# Reading a Mixed Surface: A Binder on a Bacterial PEGA Domain

How does a small protein hold on to a surface that asks for two kinds of chemistry at once? The target is a PEGA domain-containing protein from Bacteria. The site lies mostly on its strands, where nonpolar side chains sit close to a lysine, a serine and exposed backbone groups. Nonpolar patches favor close, greasy contact, while charges and backbone groups favor polar partners. A binder has to satisfy both within a few residues. Everything said here about structure or binding is a model's computed prediction, and none of it has been observed in an experiment.

The target sequence: MEFFTVSCLRRGRVSVDGLYQGENKTGGTLKVFQCRAGLHDVSLECKIGQKCREMTQRVLISGTNAIVPLVIGFVCEVQDGSDLERH

The starting binder, a 93-residue minibinder: SDAKLIGEILKIMAKMPLDVLINFKNALKKIKASPKELRKIFIKFVKNYRHPTVSEKEKAKAVKLIKKLSPKGIKRLKKAFIKKVKKMEKANQ

Predicted structure:
Amino acid sequence: MEFFTVSCLRRGRVSVDGLYQGENKTGGTLKVFQCRAGLHDVSLECKIGQKCREMTQRVLISGTNAIVPLVIGFVCEVQDGSDLERH
Amino acid sequence: SDAKLIGEILKIMAKMPLDVLINFKNALKKIKASPKELRKIFIKFVKNYRHPTVSEKEKAKAVKLIKKLSPKGIKRLKKAFIKKVKKMEKANQ
């Protein structure tokens, strides 16, 4: 039995291997999710006004416990650094 | 000294999101652990953080510093971490 949390600036819906598990946090407190050890697709669907964004990470989840879950971080904002001009 | 090492460790850990830090603080407050167990817990917490706000180089440095702390130093790290996160939590209310 492995344990993980999903950290993001925004609250969102967490799925593991396509199955909905709950929201990543409530009132600033991260929800601790459980799964079997192994490779999982962990997805976060963020509510941003009228937009829905879904992000997925394929993560090997092992070596965890309830005290020290794996922290899977998502960035809910698009990085704007790709437009850096070089003279 | 242990105090200098604790400051460096907390500087690295403070780059983590507040919700991550609060979750670990709450977990630490619920356990009774020997200094040896506590050292392992802090090392695993740093290793189990997978997000680019803290680089792999910074994580490796934090782990090395945690390993250098005396048993008293590890207890002081726990206390200092909890105090720091509580301050951050209150400031965010």

Where does the starting binder touch? Its helix 2 lays D19, V20, N23 and A27 along the target. D19 hydrogen-bonds to the target's S7, forms a salt bridge with K25 and packs against L30, while V20 rests on V71. Helix 3 brings K44 and N48 to the stretch from G63 to L70. The loop that follows, Y49 to H51, runs beside L70, V71 and G73, and the backbone of R50 hydrogen-bonds to the backbone of V71.

## 1. V20->I

V20 sits on helix 2. What happens if it becomes isoleucine, just one carbon larger and equally nonpolar? The mutant is computed to be strongly unfavorable, so the parent stays. In the parent, V20 packs against the target's V71. With I20 the model finds no placement of the binder it can trust, so there are no new contacts to compare. One inference is that this spot has little room for extra bulk.

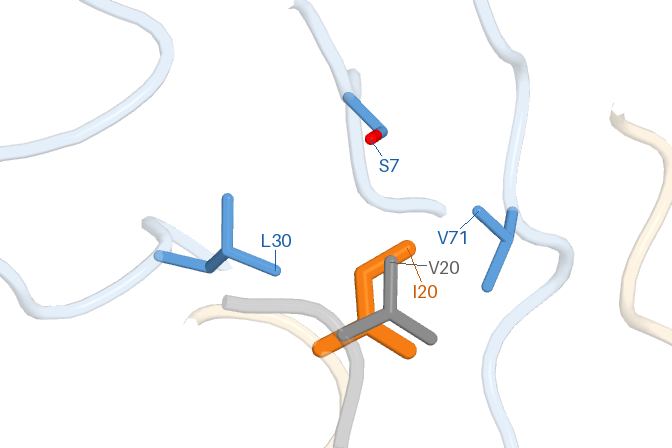
Close-up of V20->I with the target's S7, L30 and V71; the old side chain is gray, the new one orange and the target's residues blue. In every panel, a dashed line is a polar contact in that particular model; the text goes by what most predictions agree on, which may be fewer bonds.

## 2. P17->R

P17 lies in the loop before helix 2, close to the target's S7. What might a long, positively charged arginine do there? This mutation is computed to be strongly favorable, and the mutant becomes the new parent. P17 makes only slight contact with S7. R17 hydrogen-bonds to S7 and to the backbone of C8, and it packs against L9. It also comes near the target's K25, a like charge that should count against it. Elsewhere, the binder's H51 gains a hydrogen bond to the backbone of F74. The likely reason for the gain is that arginine offers polar groups to a polar edge where proline's side chain has none.

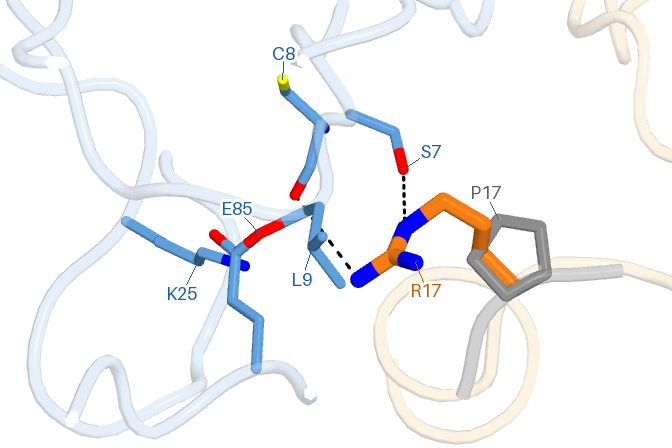
Close-up of P17->R with the target's S7, C8, L9, K25 and E85.

## 3. N23->Q

N23 is on helix 2, one turn after D19. Does it help to keep the amide and lengthen the side chain by one carbon? The change is computed to be neutral, and the parent is kept. N23 only grazes the target's T5 and P69, whereas Q23 packs against L30. One modest contact replaces two faint ones, which fits a result that hardly moves.

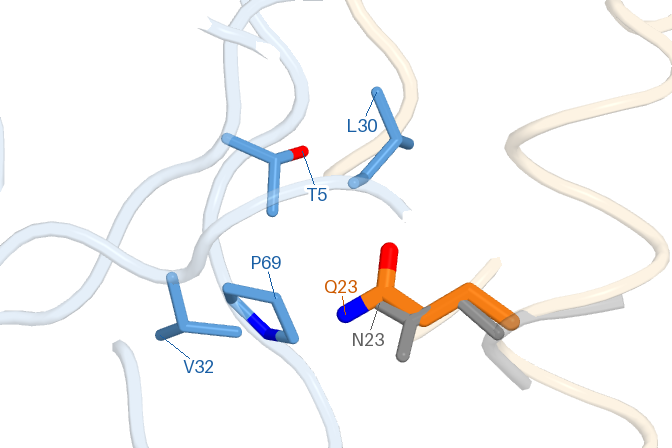
Close-up of N23->Q with the target's T5, L30, V32 and P69.

## 4. V20->L

Back to V20, this time with leucine, which has the same number of carbons as isoleucine but branches further out. Does the different shape matter? Again the mutant is computed to be strongly unfavorable, and the parent remains. V20's packing against the target's V71 has no counterpart to compare, because the model again gives no reliable placement. Both larger side chains fail in the prediction, which supports the inference that space is tight here.

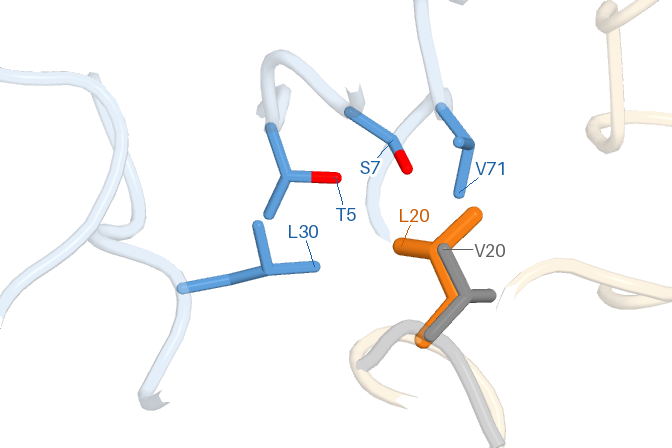
Close-up of V20->L, with the variant laid onto the earlier design's pose and the target's T5, S7, L30 and V71 drawn.

## 5. K44->Y

K44, on helix 3, reaches toward the target's loop around G63. Could a tyrosine, aromatic but still carrying a hydroxyl, take over? It is computed to be strongly unfavorable, so the parent goes forward unchanged. K44 hydrogen-bonds to the backbone of G63 and also packs against V68. For Y44 the model cannot settle on a binding arrangement. A plausible reading is that the flexible, charged lysine suits this spot better than a rigid ring does.

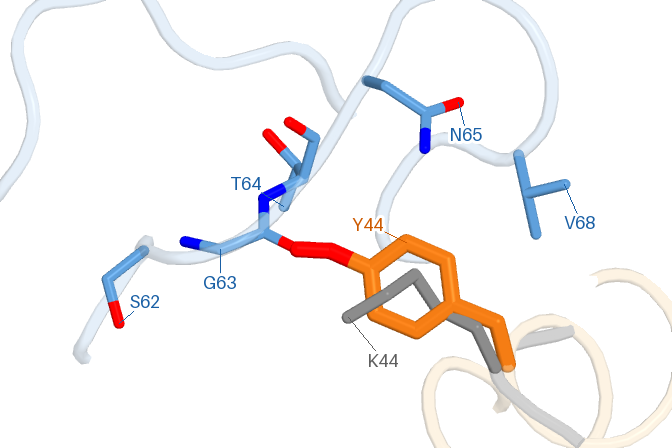
Close-up of K44->Y with the target's S62, G63, T64, N65 and V68.

## 6. D19->P

D19, near the start of helix 2, faces the target's K25. What is left if proline replaces it? The mutation is computed to be unfavorable, and the parent holds its place. D19 hydrogen-bonds to S7, forms a salt bridge with K25 and packs against L30; P19 keeps only the packing. There are gains nearby, as N23 hydrogen-bonds to the backbone of L30 and A27 packs against I67, but H51 loses its hydrogen bond to the backbone of F74. The probable cost is the lost negative charge opposite K25.

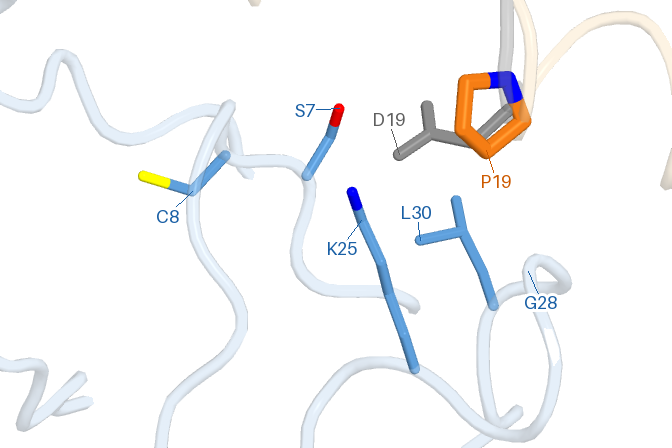
Close-up of D19->P with the target's S7, C8, K25, G28 and L30.

## 7. R17->Y

R17 sits near a like charge, the target's K25. Would an uncharged, aromatic tyrosine be a better choice? It is computed to be unfavorable, and R17 stays in the parent. Y17 packs against S7, C8 and L9, and it no longer places a positive charge by K25. However, both of arginine's hydrogen bonds, to S7 and to the backbone of C8, are gone. It seems that polar contacts are worth more here than added packing, even with the awkward charge.

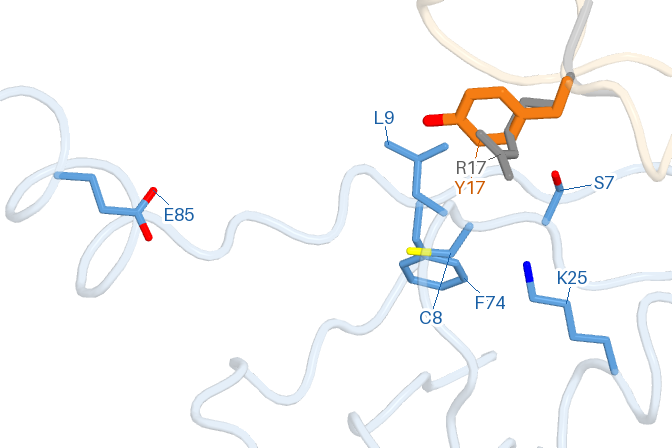
Close-up of R17->Y with the target's S7, C8, L9, K25, F74 and E85.

## 8. H51->N

H51 is in the loop after helix 3. Can asparagine, smaller but still polar, stand in for histidine? The mutant is computed to be strongly unfavorable, and the parent is retained. H51 packs against the target's S7 and G73 and hydrogen-bonds to the backbone of F74. N51 keeps only the packing against G73. The lost contacts point in the right direction, but whether they account for so large a drop is uncertain.

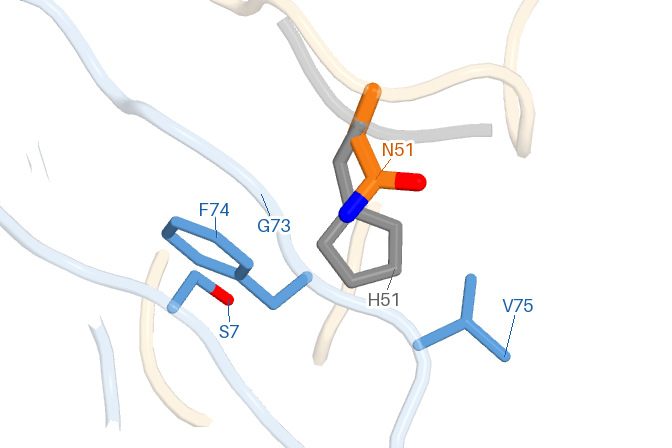
Close-up of H51->N with the target's S7, G73, F74 and V75.

## 9. N48->F

N48, at the end of helix 3, faces the target's V68 and L70. Should a polar side chain be there, or a large nonpolar ring? Phenylalanine is computed to be favorable, and this mutant becomes the parent. N48 hydrogen-bonds to the backbone of V68 and packs against V68 and L70. F48 gives up that side-chain hydrogen bond but packs against G63, T64, V68 and L70. The bond between residue 48's own backbone and that of V71 survives. The inference is that wider nonpolar contact repays the lost polar one.

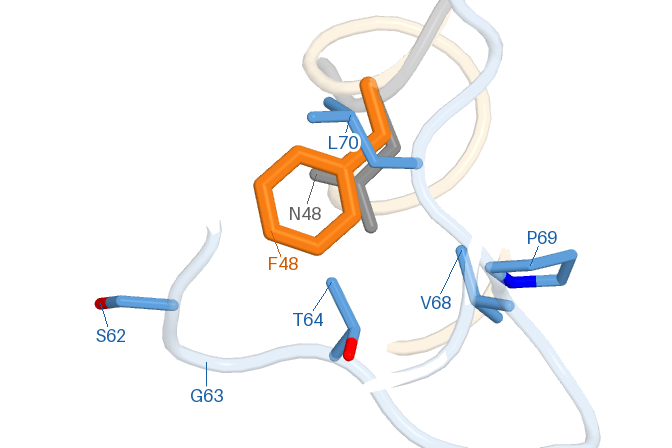
Close-up of N48->F with the target's S62, G63, T64, V68, P69 and L70.

## 10. I41->V

I41 is on helix 3, at the margin of the interface. Does removing one carbon matter there? The effect is computed to be neutral, and the parent is unchanged. Both I41 and V41 make only faint contact with the target's I67 and V68. With so little touching before or after, a flat result is no surprise.

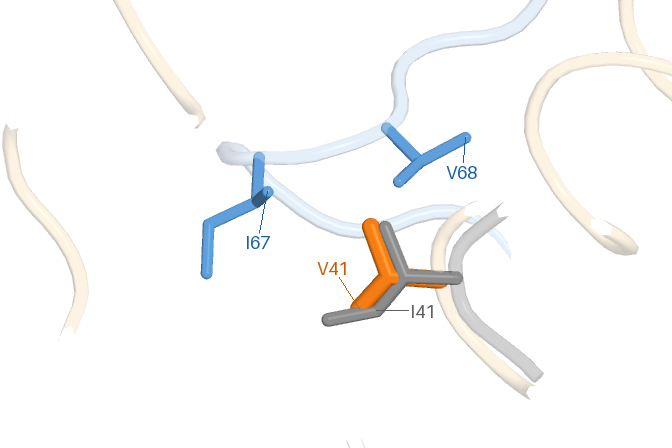
Close-up of I41->V with the target's I67 and V68.

## 11. F48->Q

Now that F48 is in the parent, what if the position turns polar again, with glutamine? The mutant is computed to be strongly unfavorable, so F48 remains. Q48 hydrogen-bonds to the backbone of the target's G63, packs against L70 and keeps the backbone bond to V71. It loses the packing against G63, T64 and V68. The new hydrogen bond apparently does not make up for that nonpolar contact.

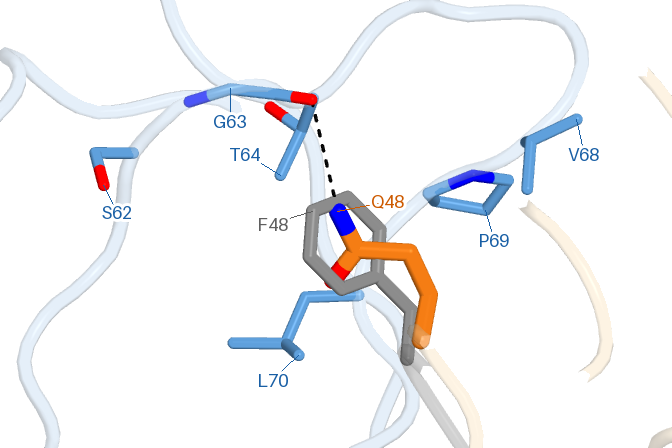
Close-up of F48->Q with the target's S62, G63, T64, V68, P69 and L70.

## 12. F45->L

F45, also on helix 3, sits beside K44. Is leucine, nonpolar but not aromatic, an adequate substitute? It is computed to be unfavorable, and the parent stands. Yet F45 and L45 both make the same slight contact with the target's V68. The contacts do not explain this result.

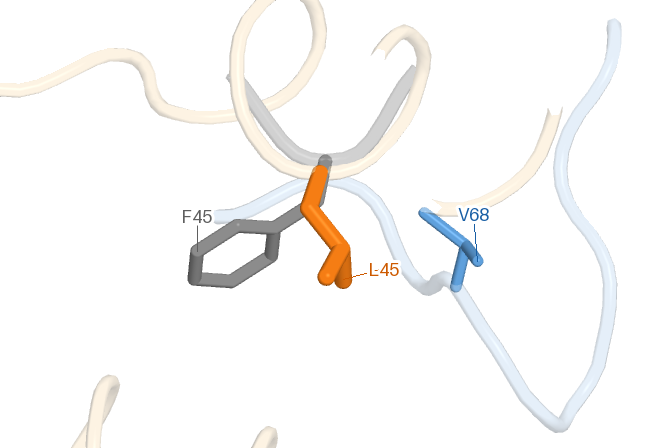
Close-up of F45->L with the target's V68.

## 13. H51->S

Asparagine fares badly at position 51, so what should we expect of serine, which is smaller still? This time the mutation is computed to be neutral, and the parent keeps H51. The histidine packs against the target's G73 and hydrogen-bonds to the backbone of F74, while S51 just brushes G73. Around it, R17 exchanges its bond to the backbone of C8 for bonds to the backbones of S7 and F74 and moves away from K25, and R50 stops packing against L70. Arginine's new bonds may offset the losses. The contrast with asparagine, tested in an earlier parent, remains unexplained.

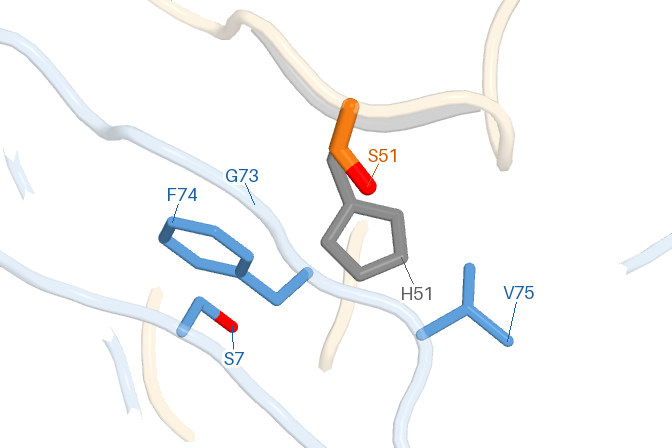
Close-up of H51->S with the target's S7, G73, F74 and V75.

## 14. A27->E

A27 lies further along helix 2, against the target's I67. Does a longer, negatively charged glutamate disturb that contact? The swap is computed to be neutral, and the parent continues as before. A27 packs against I67, and so does E27. The contact is preserved, which agrees with the small effect.

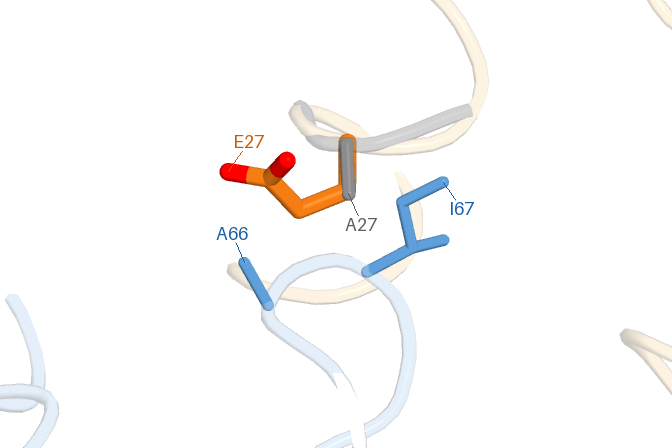
Close-up of A27->E with the target's A66 and I67.

## 15. F48->W

If an aromatic ring suits position 48, does a larger one suit it better? Tryptophan is computed to be strongly unfavorable, and F48 stays. W48 packs against the target's S62 and L70 and keeps the backbone bond to V71, but it loses G63, T64 and V68. The greater size probably prevents the ring from settling where phenylalanine does.

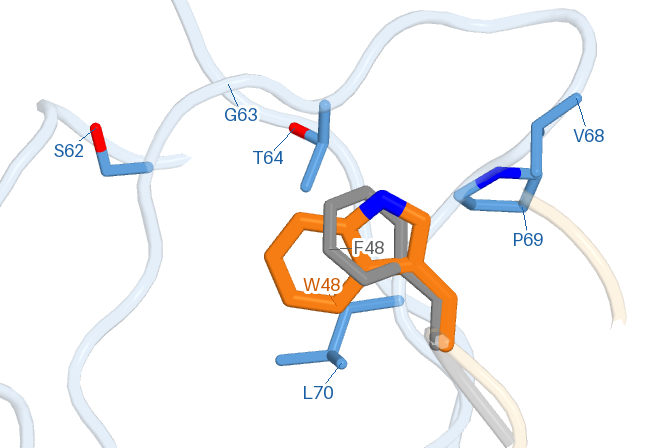
Close-up of F48->W with the target's S62, G63, T64, V68, P69 and L70.

## 16. D19->E

Proline at position 19 removes the charge. What if the charge stays and the side chain grows by one carbon? Glutamate is computed to be favorable, and the mutant becomes the parent. Like D19, E19 hydrogen-bonds to the target's S7, forms the salt bridge with K25 and packs against L30. It adds packing against S7 and a hydrogen bond to the backbone of C8. H51 loses its bond to the backbone of F74, evidently a tolerable price. The extra reach is the likely advantage.

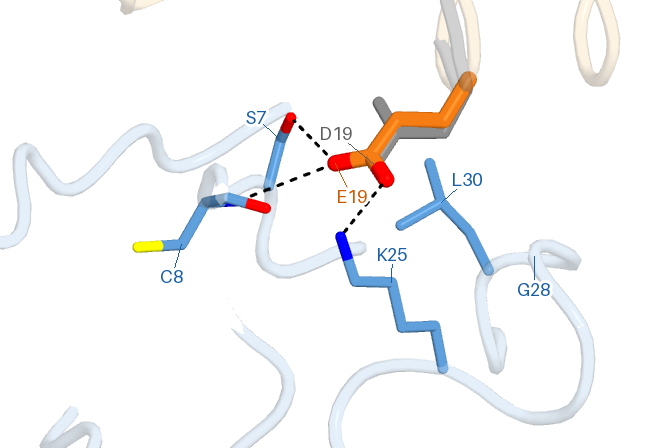
Close-up of D19->E with the target's S7, C8, K25, G28 and L30.

## 17. I31->A

I31, in the loop after helix 2, packs against the target's I67. How much is lost when alanine trims it back? The mutation is computed to be neutral, and the parent keeps I31. A31 retains only a light touch on I67. The reduced contact appears to matter little at this edge of the site.

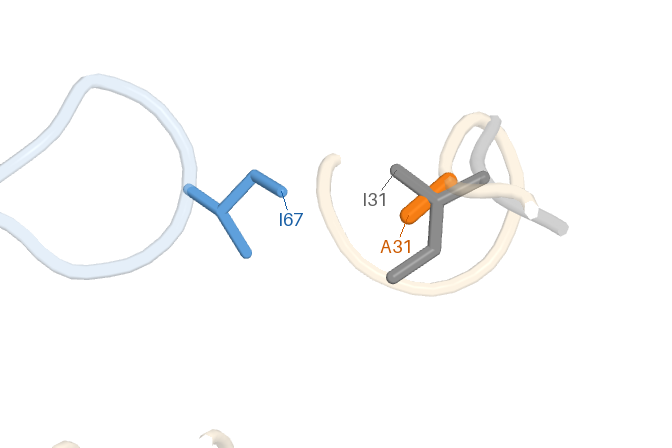
Close-up of I31->A with the target's I67.

## The design that remains

Which design is best overall? It is the parent carrying P17->R, N48->F and D19->E. Together these changes are computed to be strongly favorable relative to the starting binder, and the model is confident in the predicted interface.

The best design: SDAKLIGEILKIMAKMRLEVLINFKNALKKIKASPKELRKIFIKFVKFYRHPTVSEKEKAKAVKLIKKLSPKGIKRLKKAFIKKVKKMEKANQ

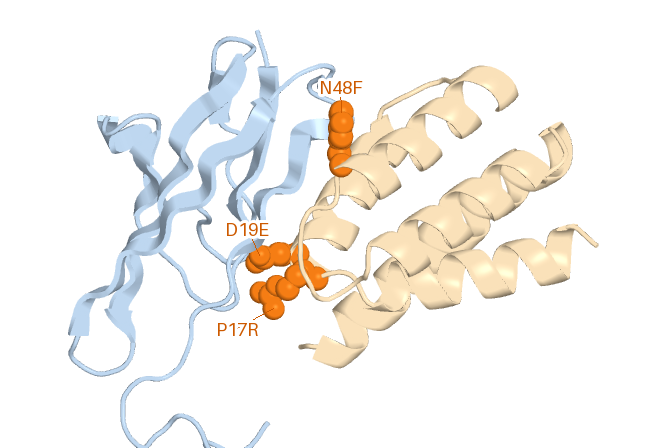
The whole final complex, with the target in pale blue, the binder in pale orange and the side chains that differ from the start as orange spheres.

## What this target wants from a binder

What do the predictions favor? At the polar edge, they favor a negative side chain at position 19, facing the target's K25 and S7. Glutamate is preferred to aspartate, and proline is worse. Position 17 favors arginine, which can hydrogen-bond to the backbone of C8, over proline or tyrosine, despite the nearby K25.

On the nonpolar side, position 20 wants valine against V71; isoleucine and leucine are both predicted to be much worse. Position 48 wants phenylalanine, which spreads over G63, T64, V68 and L70. Asparagine is weaker there, and both glutamine and tryptophan lose the contact with V68, so neither polarity nor sheer size is a substitute for fit. K44, which bonds to the backbone of G63, is best not replaced with tyrosine.

Other positions give softer advice. F45 is better kept than changed to leucine, though the contacts don't say why. At position 51 serine is tolerated and asparagine is not, but they were tried in different parents, so caution is due. Positions 23, 27, 31 and 41 accept the single changes tried, which makes them reasonable places to vary for other purposes. Above all, the predictions warn against adding bulk where the fit is already close, and against giving up the charge that meets K25.